# Fitting a minibinder to a surface of charges and rings

How does a protein grip a surface that mixes flexible positive charges with aromatic rings? Lysine and arginine tips favor water or acidic partners, while tyrosine faces favor nonpolar cover. This site on an EVE domain-containing protein from Vulcanisaeta sp. poses both problems.

Target sequence: MPSYWIVTVNEANFRHIIEHGVYGCGGRMCNRMINKVRPGDVLIVYVNKNGCSKYCGVFAAALEAVSDWFNTEKPQFPDEVAGGVLKYVKLIRVRIMAMGSVKPKDIANELEIFRGRKKPWVTLYYYAMKPIPQKDAQTIINKLKSQG

Starting minibinder, 93 residues: SKAKKFKKLLEKSDAFEDYSKDDKEIIVKKFKEFLKSDGDLKDLKDKKKFVRKVVKALAIANGKDPSDVSEDETEEAVEELLEALEPLLKAVA

Predicted complex (target, then binder):
């Protein structure tokens, strides 16, 4: 059975992911991510409000991992290029399953991970990645597709 | 001590049931720093400053790039987290 994760990115990097079919990780959480995310697993993308214009604090896509993780030595994401530094050293190829713009607060009462809280979506601001149940992932995917 | 009481309350709190042990240790550490800096448990500005440091420390510990956390998201998290912590802060004041 595939695993399901929420991952967080800024909009500039999100656009790169969608354009080139690649997701990247670096830093402290990357070792955990490369050991847990496998081909067939699904990344639900939350795009934060940092520097955003179209996708501002929304679930914007569901991506299926379609390769093993591989190394890169080339900066390619907008923040890497702007800073002149390699940050996302591990890449995985992804396929778009769904795209849209769904505010977490608008569907929070439909998600098991968000029940019983006043503003549960603020936890998305604390985590680079968060595992979620298949049922919650499917709810988000359905909402993304219905936006279309 | 206030810090020991705060830690016990945090560990028993339903509002923080889904927070990891490591996350709770971060919250306690920041509370100890707040007390050391003579933070006023009854002053809203001081409490918000404490909670803002908690939010940033949690984000860093959980793999977020600090440059990727917007001011709007930070302040929304500060408001929510302060509301959740307020009963604990009142209990140790």
């Amino acid at each position: 059975m595939p695993s399901y994760w929420i991952v967080t990115v800024n909009e500039a990097n999100f656009r790169h992911i969608i354009e080139h079919g690649v997701y990247g990780c670096g830093g402290r959480m990357c070792n955990r991510m490369i050991n847990k995310v496998r081909p067939g697993d699904v990344l639900i993308v939350y795009v934060n409000k940092n520097g955003c214009s179209k996708y501002c604090g929304v679930f914007a896509a569901a991506l299926e991992a379609v390769s093993d993780w591989f190394n890169t030595e080339k900066p390619q994401f907008p923040d890497e290029v702007a800073g002149g530094v390699l940050k996302y050293v591990k890449l995985i190829r992804v396929r778009i399953m769904a795209m849209g713009s769904v505010k977490p607060k608008d569907i929070a009462n439909e998600l098991e991970i968000f029940r019983g809280r006043k503003k549960p979506w603020v936890t998305l601001y604390y985590y680079a990645m968060k595992p979620i149940p298949q049922k919650d992932a499917q709810t988000i995917i359905n909402k993304l597709k219905s936006q279309g | 001590s206030k810090a020991k009481k705060f830690k016990k309350l945090l560990e028993k709190s339903d509002a923080f049931e889904d927070y990891s042990k490591d996350d709770k240790e971060i919250i306690v550490k920041k509370f100890k720093e707040f007390l050391k800096s003579d933070g006023d448990l009854k002053d809203l500005k001081d409490k918000k400053k404490f909670v803002r440091k908690v939010v940033k420390a949690l984000a860093i510990a959980n793999g977020k790039d600090p440059s990727d956390v917007s001011e709007d998201e930070t302040e929304e998290a500060v408001e929510e987290l302060l509301e959740a912590l307020e009963p604990l802060l009142k209990a140790v004041a």

Every structure and change in binding here comes from computation, not measurement. Each step modifies the current lead, the best design so far, and only improvements are carried forward.

## Step 1

Would V to I at position 69 hurt how this binder sticks? No, it is actually predicted to help. This loop valine only grazes target Y125, whereas isoleucine rests against the ring, so the extra carbon probably fills a gap. Binder N62 also gains contact with target M29. This variant becomes the current lead.

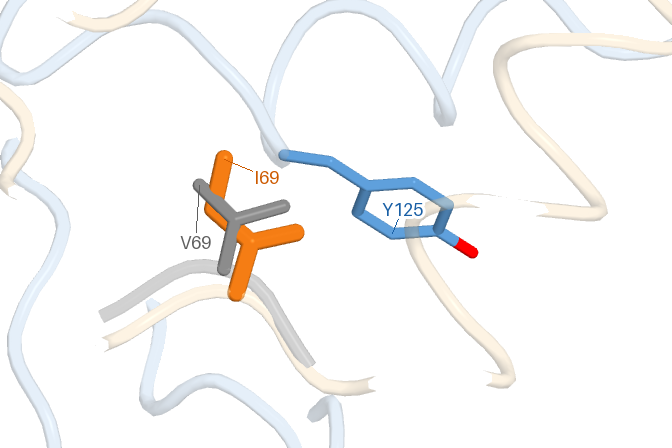
V to I at position 69 beside target Y125, with the old side chain gray, the new one orange and the target blue. Each close-up shows one of several predicted models, with close polar atoms joined by dashes; the text follows the consensus of the predictions, so the two can differ.

## Step 2

Were the binder to carry N to V at position 62 and I to H at position 69, how would it fare? Likely far worse than the current lead. Binder N62, in helix 3, touches target M29 and Y127 and shares a backbone hydrogen bond with A128, while binder I69 covers target Y125. The variant has no reliable placement. A branched valine or a more polar histidine could each disturb this packing.

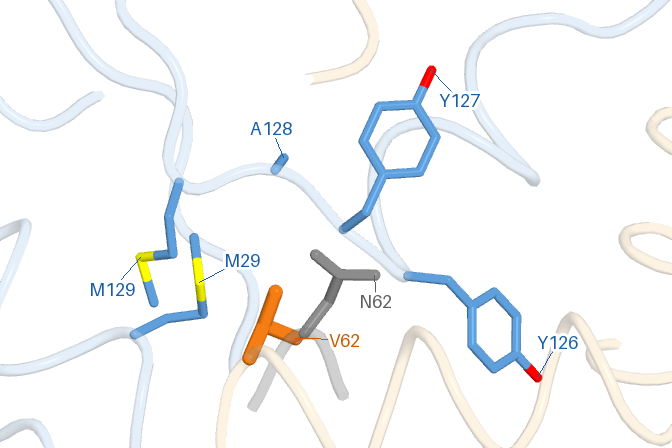
N to V at position 62, near target M29, Y127 and A128.

## Step 3

Do E to N at position 76 and E to K at position 83 leave the target bound more firmly? No, the predicted hold is far weaker. In helix 4, E76 forms a salt bridge with target K49 and hydrogen bonds with W121 and Y125, while binder E83 pairs with target K118. Removing one charge and reversing the other plausibly spoils the match to these lysines.

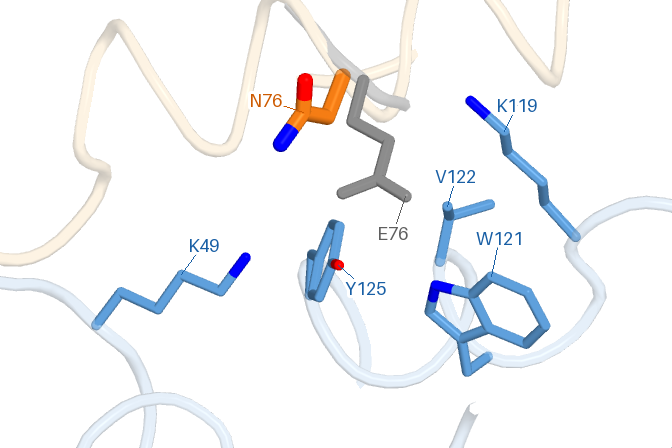
E to N at position 76, overlaid on the earlier pose beside target K49, W121 and Y125.

## Step 4

Would D to G at position 23 and E to A at position 80 hurt binding? Yes, they are predicted to. Glycine in helix 2 gives up a hydrogen bond to target Y127. Alanine in helix 4 still touches target K119 and V122, but carries no charge. The backbone bond to target A128 and a salt bridge to K87 also disappear despite gains elsewhere, and either substitution could be responsible.

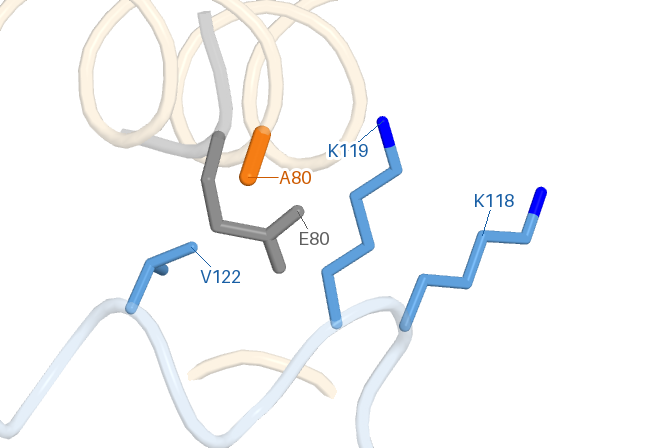
E to A at position 80, near target K118, K119 and V122.

## Step 5

How would the binder fare with D to E at position 14 and N to G at position 62? Likely worse. Its loop residue D14 has no lasting target contact, so suspicion falls on glycine, which removes the side chain lying against target M29 and Y127 and may loosen helix 3. With two substitutions and an uncertain pose, that remains an inference.

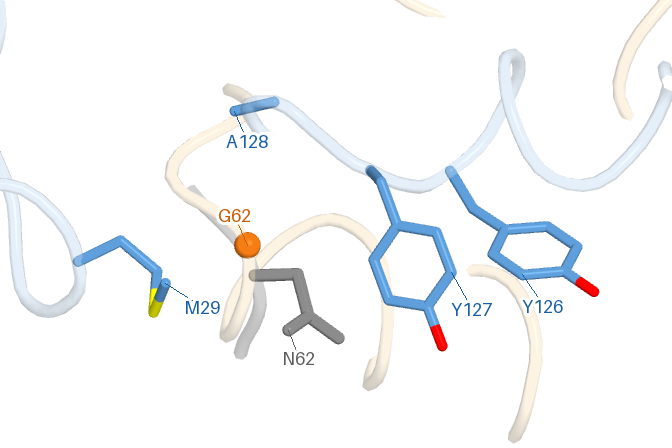
N to G at position 62, near target M29, Y127 and A128.

## Step 6

Does D to N at position 68 tighten the hold? No, the modelled hold weakens. The loop aspartate only brushes target N10, N48 and N50, and asparagine hydrogen-bonds to them. However, packing on target M29, binder I69's contact with target Y125 and binder K64's bond to target T8 are lost. The new bonds apparently fail to repay the rearrangement.

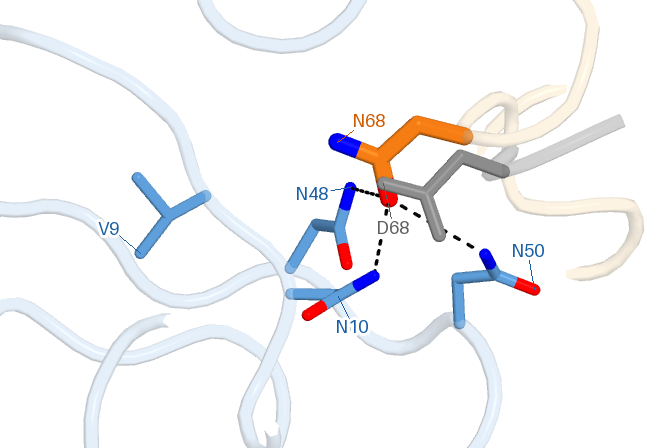
D to N at position 68, near target N10, N48 and N50.

## Step 7

Would Y to F at position 19 weaken binding? No, it is predicted to have no real effect. Without its hydroxyl, this loop ring trades a hydrogen bond to target Y126 for contact with R117. That arginine switches its salt bridge from binder D18 to E80. The exchanges seem to cancel, and the current lead stays.

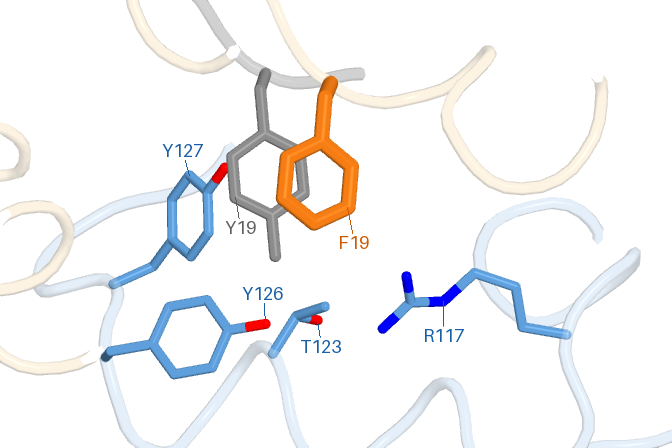
Y to F at position 19, near target R117 and Y126.

## Step 8

Were the binder to carry E to Q at position 80, how would it compare? Likely far worse, with no dependable pose. Binder E80 lies against target K119 and V122. Glutamine keeps nearly the same shape, which suggests that negative charge matters beside this basic loop.

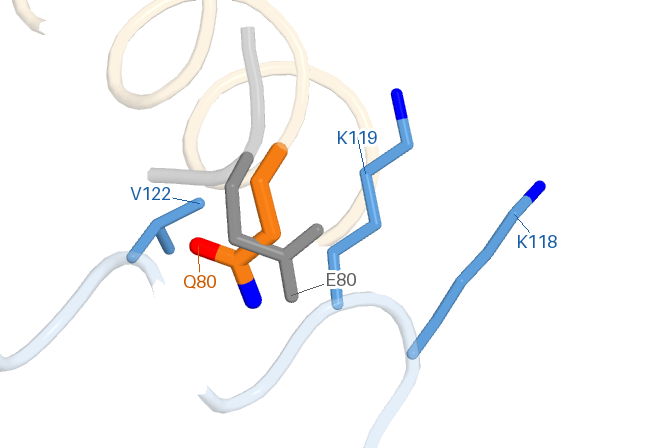
E to Q at position 80, near target K118, K119 and V122.

## Step 9

Is the target held more firmly with E to D at position 73 and A to E at position 77? No, far less firmly, by prediction. From helix 4, E73 reaches the backbone of target K49 and touches Y125, while binder A77 sits against target Y126. Aspartate may fall short, and glutamate may crowd the ring with a charged group.

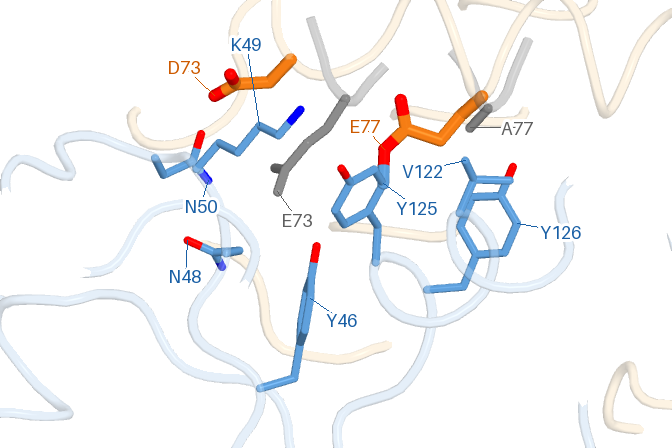
E to D at position 73 and A to E at position 77, near target K49, Y125 and Y126.

## Step 10

Would E to K at position 80 hurt? Yes, it is predicted to hurt badly, leaving no convincing pose. Lysine brings positive charge to where glutamate meets target K119. Repulsion fits the glutamine result, although charge alone does not explain why the alanine variant in step 4 suffers less.

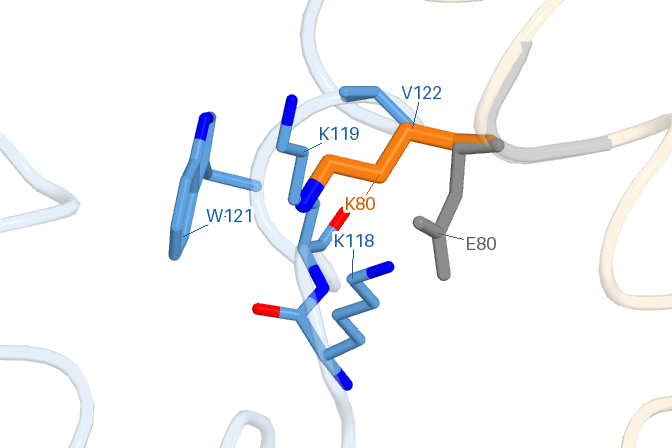
E to K at position 80, overlaid on the earlier pose beside target K118, K119 and V122.

## Step 11

How would a binder with K to F at position 64 and E to D at position 76 fare? Likely far worse. Its loop residue K64 hydrogen-bonds to target T8 and leans on Y126. A rigid ring cannot make that bond and may not fit, while a shorter acid at 76 may miss target K49, W121 and Y125.

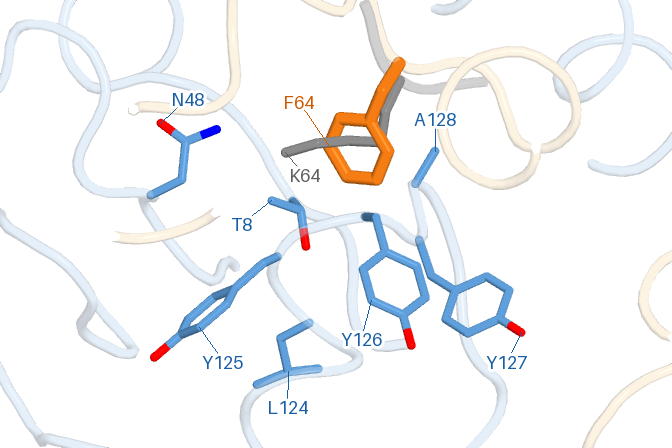
K to F at position 64, near target T8 and Y126.

## Step 12

Do A to L at position 59 and K to F at position 64 give a firmer grip? No, the computed grip is much weaker. Binder A59, in helix 3, and K64 both touch target Y126, so the pair adds bulk around one ring. Phenylalanine recurs in two poor results, but neither isolates it.

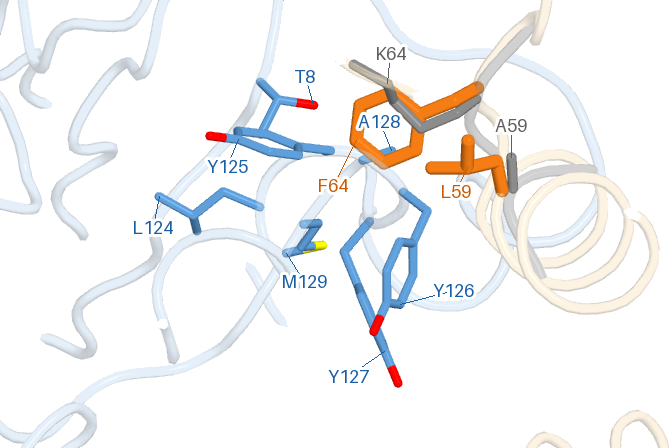
A to L at position 59 and K to F at position 64, overlaid on the earlier pose beside target T8 and Y126.

## Step 13

Would D to N at position 68 and S to A at position 70 harm binding? Yes, that is the prediction. Both original loop residues merely skim the surface around target N50, and the variant's placement is uncertain, so contacts explain little. The asparagine, unfavorable alone, may be enough.

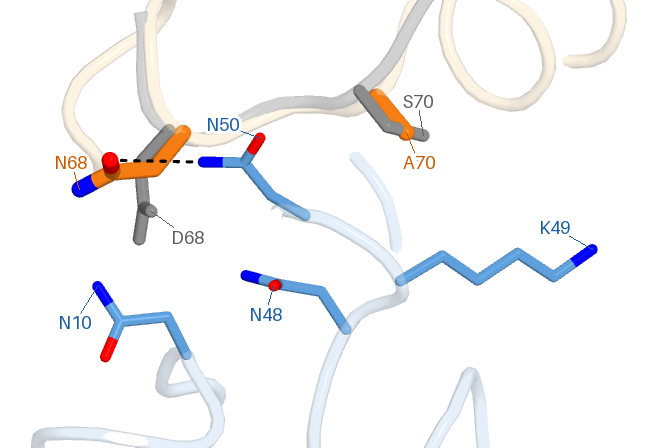
D to N at position 68 and S to A at position 70, near target N10, N48, K49 and N50.

## Step 14

With D to F at position 22 and S to T at position 70, where would the binder stand? Likely on par with the current lead. Phenylalanine in helix 2 replaces a salt bridge to target R32 with packing, and threonine settles against target K49 and N50. Added contact may offset the lost pairing, and neither substitution is kept.

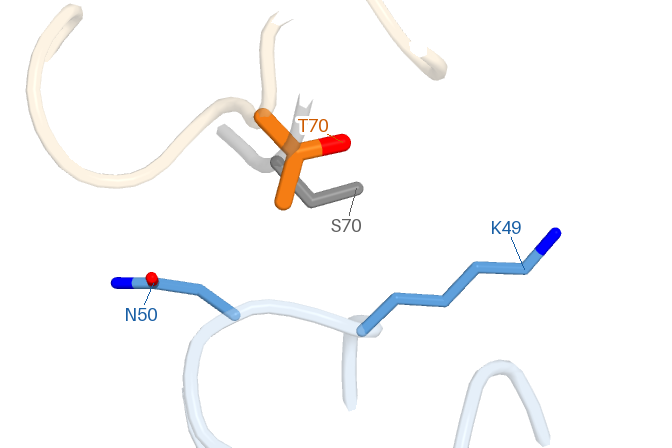
S to T at position 70, near target K49 and N50.

## Step 15

Do Y to F at position 19 and K to I at position 64 leave the target more firmly bound? Yes, predicted binding is far firmer. Isoleucine forgoes lysine's hydrogen bond and nestles against target T8, Y126, Y127 and A128. Binder F19 again meets target R117, which pairs with binder E80, and target K87 switches from binder D65 to D68.

Since F19 alone makes little difference, isoleucine probably drives the gain, perhaps with its help. A compact nonpolar side chain could fill this spot without the cost of drawing a charge out of water. Both substitutions enter the current lead.

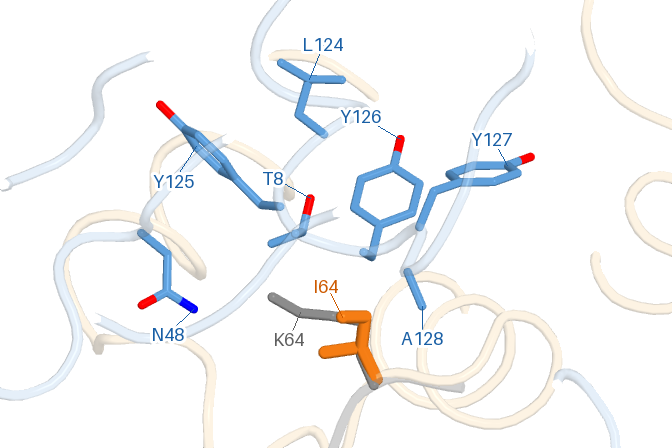
K to I at position 64, near target T8, Y126, Y127 and A128.

## Step 16

Would A to L at position 59 hurt now? No, it is expected to help. Leucine keeps alanine's contact with target Y126, and binder V55 joins in as I64 leaves that ring. The larger side chain probably covers the tyrosine better, hinting that phenylalanine is the trouble in step 12. Leucine is carried forward.

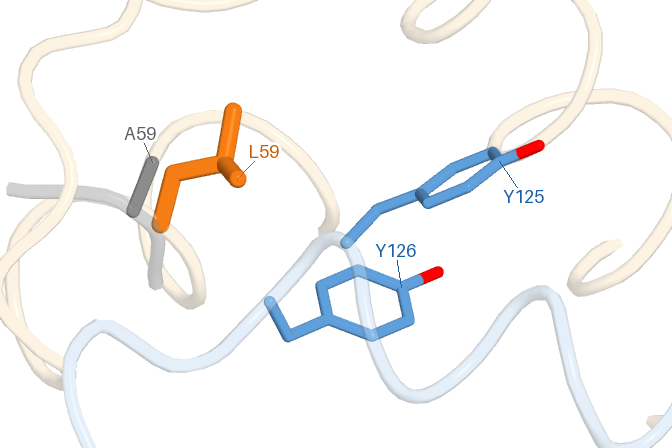
A to L at position 59, near target Y125 and Y126.

## Step 17

Were the binder to carry I to F at position 64, how would it fare? Likely far worse, with no trustworthy pose. Isoleucine fits against target T8, Y127 and A128. Both side chains are nonpolar, so the ring's size or shape is the probable obstacle.

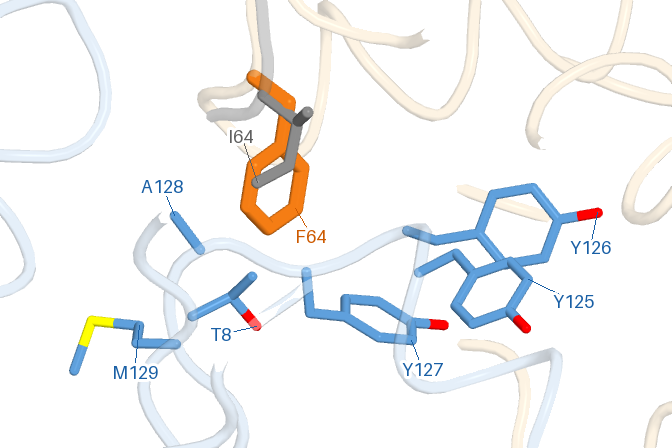
I to F at position 64, overlaid on the earlier pose beside target T8, Y127 and A128.

## What this target wants

The best design comes from step 16. It carries F19, L59, I64 and I69 and is predicted to bind far better than the start, through a confidently modelled interface.

Final sequence: SKAKKFKKLLEKSDAFEDFSKDDKEIIVKKFKEFLKSDGDLKDLKDKKKFVRKVVKALLIANGIDPSDISEDETEEAVEELLEALEPLLKAVA

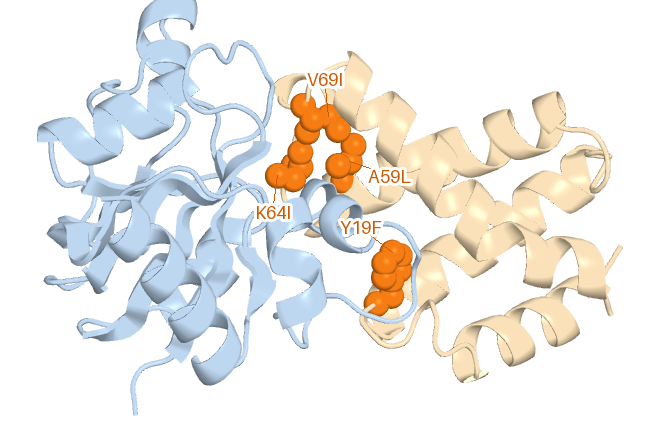
The final complex, with the target pale blue, the binder pale orange and the substituted side chains as orange spheres.

The predictions favor aliphatic side chains around target Y125, Y126 and Y127: leucine at binder position 59 and isoleucine at 64 and 69, although I69's direct contact does not persist in the final model. Binder F19, V55, L58 and A77 also cover target Y126, while binder N62 bonds to the backbone of target A128.

They also favor keeping the glutamates of helix 4, with 73 and 76 against target Y125, and 80 and 83 paired with target R117 and K118. The clearest things to avoid are phenylalanine at binder position 64 and loss of the acid at 68 or 80. Replacing N62 or shortening E73 or E76 also looks unfavorable, though only paired substitutions support that caution.